User: The target is ribosomal RNA large subunit methyltransferase H from Bacteroidota: MKIHVLMAGKHDSVCTENSVKEYEKRIKHYIPFCLDIIPASKEQNILQYKEKEGIRMLSKLNKSDFLILLDERGDEYTSVQMAGYIQKLQNQNKANIFFVIGGAHGFSEEVYQRADARISLSKLTFPHQLARVIFMEQLYRVFTILKGEKYHH

The starting minibinder is: GGLSPEERRRRRLIKDVILYARNTEGMQRYIDQGEKRIADMEARGVNKERIEELKALLKLVRKVKKKYREAYKEALRQLEQ

Here is the predicted structure of the unmutated complex.
Amino acid sequence: MKIHVLMAGKHDSVCTENSVKEYEKRIKHYIPFCLDIIPASKEQNILQYKEKEGIRMLSKLNKSDFLILLDERGDEYTSVQMAGYIQKLQNQNKANIFFVIGGAHGFSEEVYQRADARISLSKLTFPHQLARVIFMEQLYRVFTILKGEKYHH
Amino acid sequence: GGLSPEERRRRRLIKDVILYARNTEGMQRYIDQGEKRIADMEARGVNKERIEELKALLKLVRKVKKKYREAYKEALRQLEQ
């Protein structure tokens, strides 16, 4: 299994970038992993912006790849629940799992239609790109759980 | 354009100051909302596992907020030189 994380648009700051990279290094010790930044669209129209961003996201996937959206309307998962979900996907022999963190305008209809699942990190609203850091930490925690390390560190 | 290196540096620092201030304020609002949700769940005596998860998440957000606050102070110092 290989884990892919797609993030729409550049990091807003060096602080965000460094925090994301710190967790990326830790995750790579547990599992084949890559993180990609999807370039921002130049479209002024919000619907066209989302459509072009969605096309770029979906171009990273093959038909058999499993796509999970980070979406505030998704099911709220604890780290234990997410660990169980990922283990289920491993048992189903899913070769590539994609997690996508959307841009400022959210996801296009095409991205929602392609998605296999939607999860929420918190029902509370995250400012700007804080969600990137939070997700990477949660993903790291998931792998500490799956490897049998102490559950609550 | 034809901005001097010093003008470009100054514009970047101003953007950084604004961004870091907004992120710090947003993280504080997240922390405040999270503390209220924890207090509510504790008062109802439910969701113990979710309470511990949210507490751990708030600890992370406080750490990130501290990094952004430090970056804000440095950007402001450079701008005022």

Expert: Every structure and binding effect here is computed by a model, not measured.

User: What does Y30F/E53D do to the binder?

Expert: It is expected to enhance affinity and becomes the incumbent. F30 gives up a hydrogen bond to target S122 but still lies against L124 and F126. The shorter D53 keeps both hydrogen bonds to target S79. Either swap could be responsible.

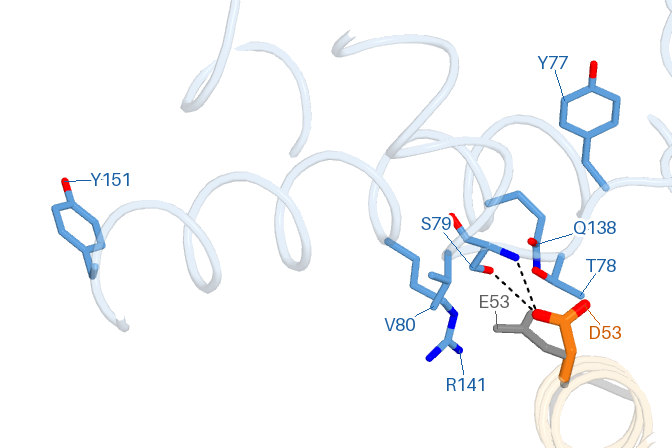
E53D near target T78 and S79, with the old side chain gray, the new one orange and target residues blue. Dashes in these pictures mark polar contacts in a single prediction; the discussion ignores those that don't recur across predictions.

User: And N23H/G26N?

Expert: Predicted binding is weaker. Both positions previously only grazed the target. Now H23 hydrogen-bonds to target D12 and N26 meets P127, while binder E49 loses target T78. The contacts don't clearly explain the decline.

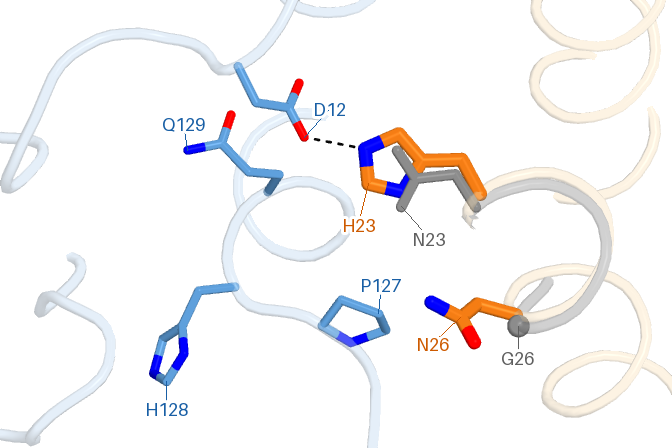
N23H/G26N near target D12, P127 and H128.

User: What about F30L/D53T?

Expert: This variant is far less likely to bind, by the model, which cannot place it reliably. Losing the ring against target L124 and F126, or the carboxylate at target S79, may be the cause.

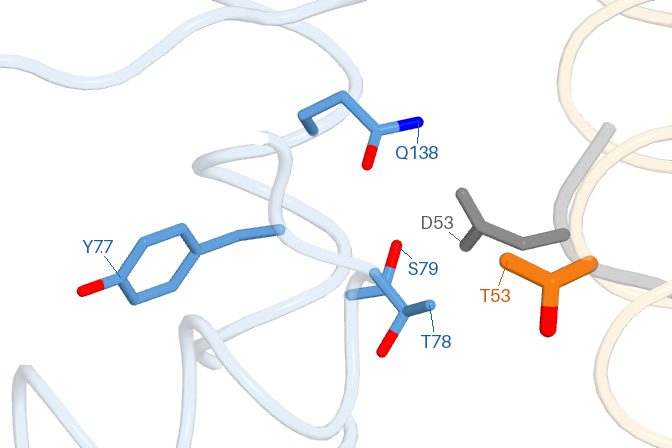
D53T near target T78 and S79, with the variant laid onto the earlier pose.

User: How does Y20W/G26D/Y68E fare?

Expert: It is predicted to destabilize the complex. W20 loses the tyrosine's contacts with target S13 and C15, and E68 keeps the hydrogen bond to S13 but not to T16. D26 reaches target P127, apparently without compensating.

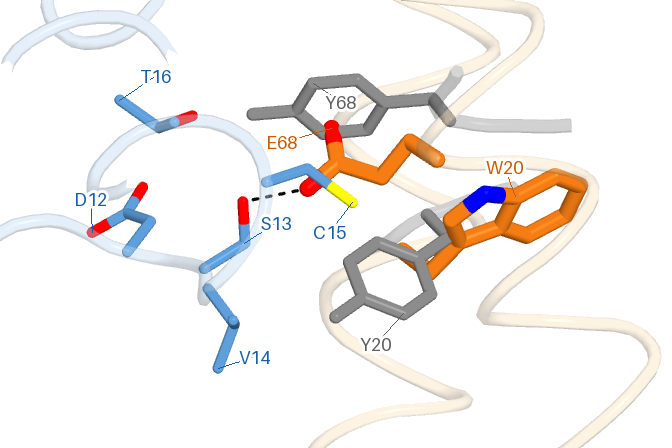
Y68E/Y20W near target S13, C15 and T16.

User: And E49Q/D53K?

Expert: The pair is expected to reduce affinity. Q49 leaves target T78, and K53 touches it but forms neither hydrogen bond to S79. Binder R37 and R50 also lose their bonds to target E76. A long, positive lysine probably cannot replace aspartate as an acceptor.

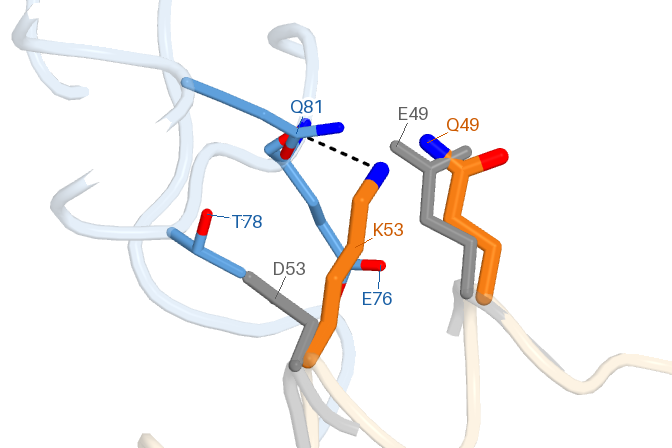
D53K/E49Q near target E76 and T78, with the old binder laid onto the new pose.

User: What happens with R37W/L60K/K67R?

Expert: Predicted binding is much weaker. W37 trades a salt bridge with target E76 for contact with K123 and L124, and R67 adds a hydrogen bond to target S19. K60 pairs with target E137, but abandons the hydrophobic I134 and sits near the positive R141, a plausible cost.

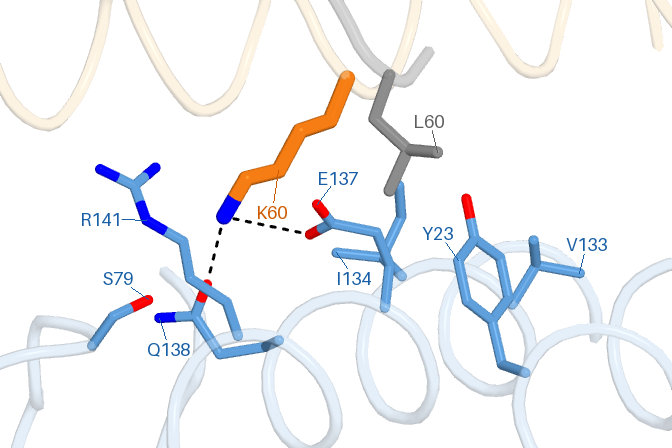
L60K near target I134, E137 and R141.

User: What about F30Y/V64F?

Expert: Predicted binding is essentially unchanged, so the incumbent stays. Y30 regains its hydrogen bond to target S122, and F64 reaches target V133 as well as L130. Either ring seems acceptable at binder position 30.

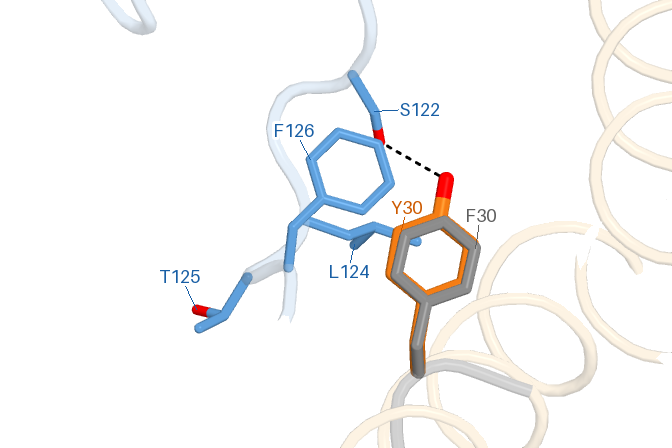
F30Y near target S122, L124 and F126.

User: And R22A/R37W?

Expert: Expected affinity holds level, and the incumbent remains. Binder position 22 has no lasting contact either way, and W37 again exchanges target E76 for K123 and L124. That tolerance points to L60K or K67R as the earlier liability.

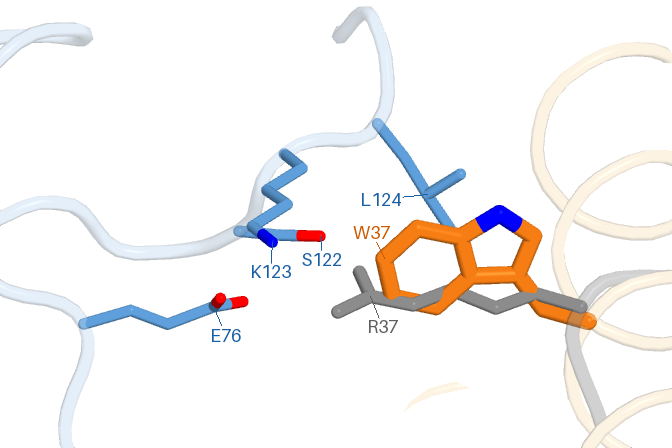
R37W near target E76, K123 and L124.

User: What does K15R/L57M do?

Expert: It is predicted to stabilize the complex greatly, and takes over as incumbent. Binder position 15 stays clear of the target, and M57 rests on target I134 as leucine did. Binder M27, E49 and R50 gain target P127, V80 and T78, respectively. The binder may sit better, but the swaps' own contacts don't explain so large a gain.

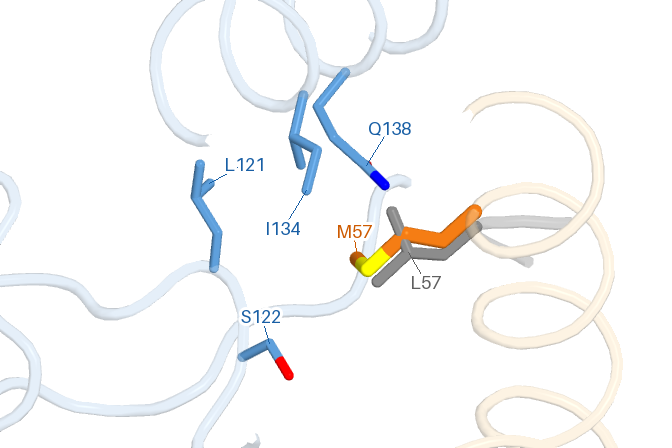
L57M near target L121 and I134.

User: How about E49M/V61I?

Expert: The pair is expected to reduce affinity sharply. M49 keeps target V80 but loses T78, whose hydroxyl may prefer a polar neighbor. I61 touches target L130 and I134 as valine did, though its bulk could shift the binder, whose M27 loses target P127.

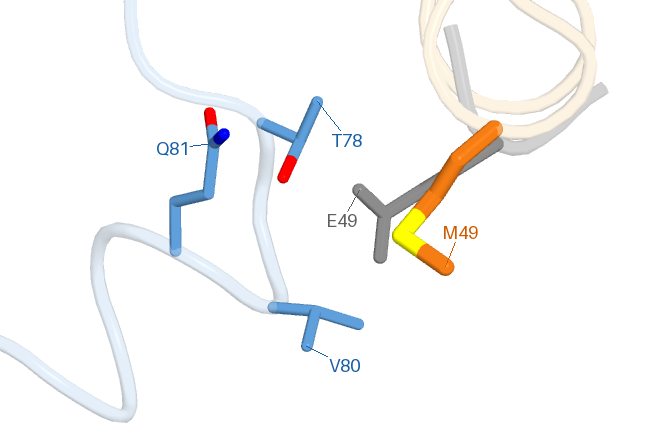
E49M near target T78 and V80.

User: And F30M/D53N?

Expert: The variant is less likely to bind, by the model. M30 still contacts target L124 and F126, but N53 loses both hydrogen bonds to target S79. Asparagine is about aspartate's size, so the charge may matter, though the missing ring could too.

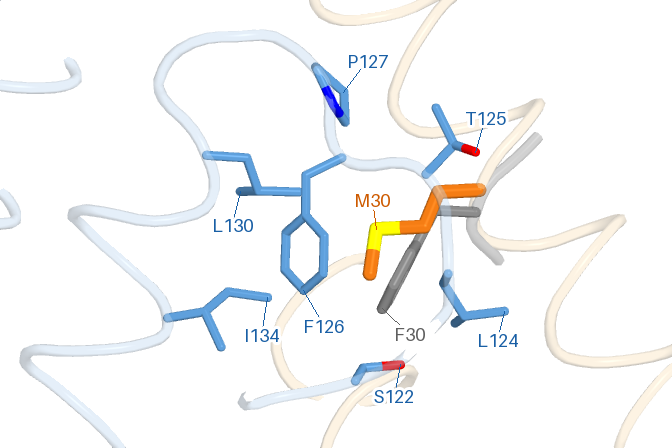
F30M near target L124 and F126.

User: What comes of R50G/Y68F/A71G?

Expert: Predicted binding is about the same, leaving the incumbent in place. G50 gives up the bonds to target E76, and G71 a faint touch on target C15. F68 stays against C15 without hydrogen bonds to D12, S13 and T16. These polar links seem dispensable, or are offset as binder L19 and Y20 gain target S13 and C15.

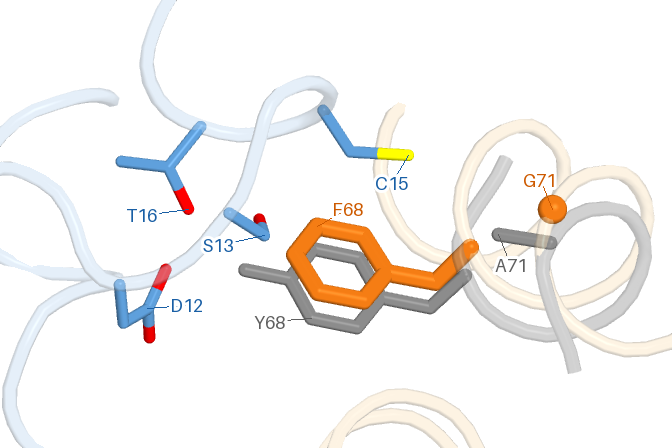
Y68F/A71G near target D12, S13, C15 and T16.

User: And N23I/Y68R?

Expert: Predicted binding is weaker. I23 only brushes target P127, while R68 keeps S13, C15 and T16 and forms a salt bridge with D12. Binder L19, M27 and V64 lose contacts, which may outweigh the new charge pair.

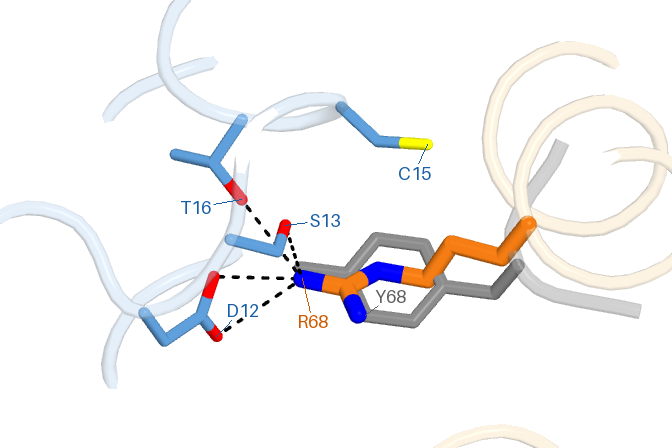
Y68R near target D12, S13 and T16.

User: What about F30S/L54I?

Expert: It is predicted to destabilize the complex. S30 hydrogen-bonds to the backbone of target T125 and keeps F126 but loses L124, which binder position 54 also stops grazing. Serine is probably too small to cover this hydrophobic patch.

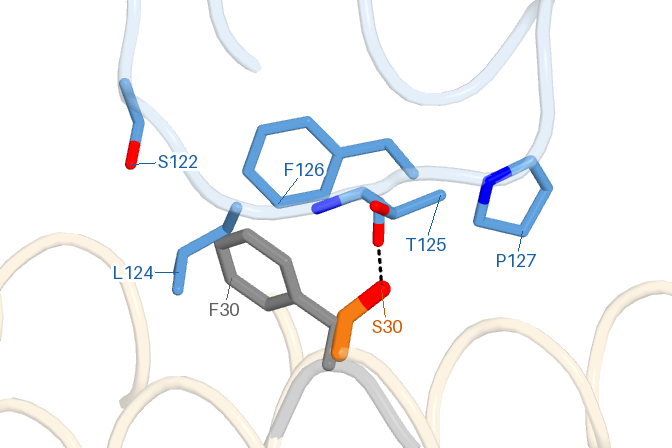
F30S near target L124, T125 and F126.

User: How does R37H/R50H/A56Y fare?

Expert: It is expected to reduce affinity. Y56 gains target E137 and R141, but neither histidine keeps a salt bridge with target E76. Each arginine was replaceable in a separate variant, so losing both may be the cost, although Y56 could contribute.

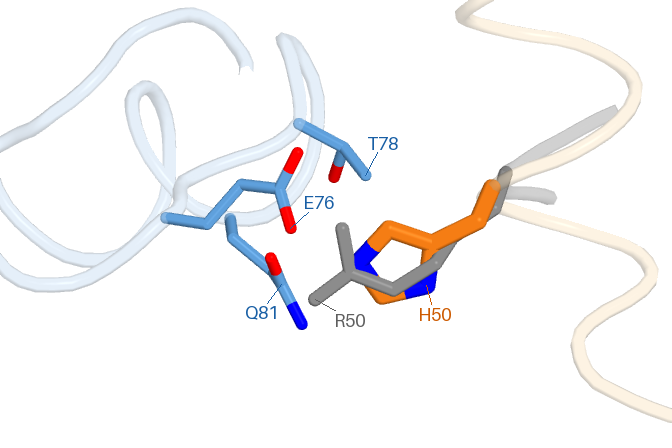
R50H near target E76 and T78.

User: And G34L/M57L/K67E?

Expert: Predicted binding is stronger, making this the incumbent. L34 settles against target L124, which glycine hardly reached, and binder F30 gains target L130. The restored L57 keeps target I134, while E67, like the lysine, only skims C15 and S19. Fuller hydrophobic burial is a plausible reason, though no swap is isolated.

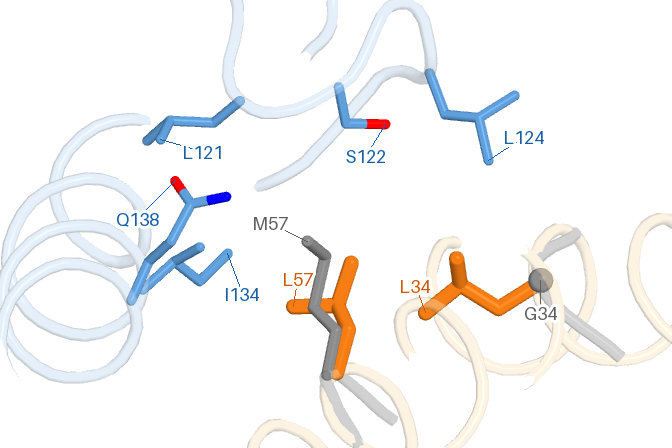
M57L/G34L near target L124 and I134.

User: What does F30L/L34F do?

Expert: The variant is much less likely to bind, by the model. F34 touches target L124 and F126, but L30 keeps only F126, losing S122, L124 and L130. A ring one helical turn away apparently cannot stand in for F30.

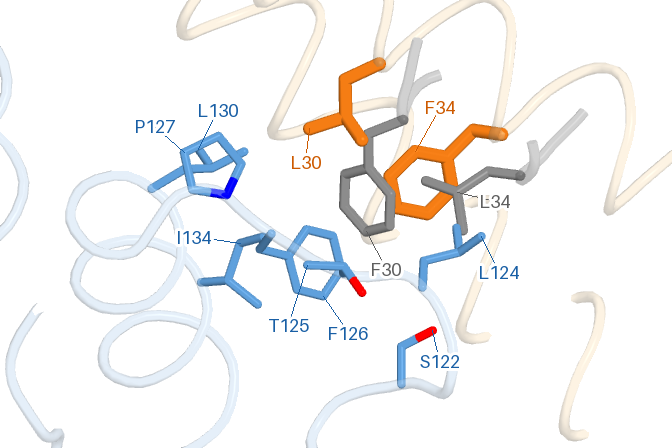
F30L/L34F near target L124, F126 and L130.

User: And Q33R/L60H?

Expert: It is predicted to destabilize the complex severely. R33 preserves the glutamine's contacts with target L124 and T125. H60 keeps target E137 and gains Y23 but loses V133 and I134, so a polar side chain on this hydrophobic surface is the likelier cause.

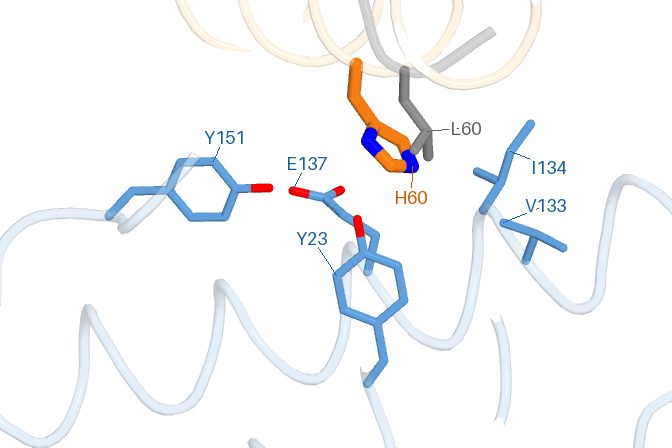
L60H near target Y23, V133, I134 and E137.

User: Which design comes out best?

Expert: The one carrying K15R/Y30F/G34L/E53D/K67E, with a confidently modelled interface and far stronger predicted binding than the start: GGLSPEERRRRRLIRDVILYARNTEGMQRFIDQLEKRIADMEARGVNKERIEDLKALLKLVRKVKKEYREAYKEALRQLEQ

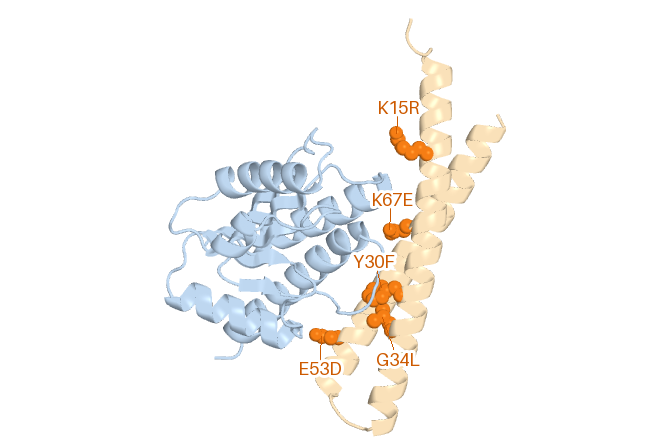
The final complex, with the target pale blue, the binder pale orange and side chains that differ from the start as orange spheres.

User: What does this target want from a binder?

Expert: The predictions favor hydrophobic cover for target L124, F126, L130 and I134. On the binder, that means an aromatic ring at 30, leucine at 34 and 60, and leucine or methionine at 57, supported by M27, V61 and V64. They also favor acidic side chains at 49 and 53, beside target T78 and S79, and perhaps at least one arginine facing target E76. At 68, tyrosine or phenylalanine against target C15 fares better than charged residues.

The predictions disfavor nonaromatic residues at 30, lysine or histidine at 60, and threonine, lysine or asparagine at 53. Added hydrogen bonds and salt bridges repeatedly fail to make up for lost packing. Because swaps always come in groups, these preferences remain inferences.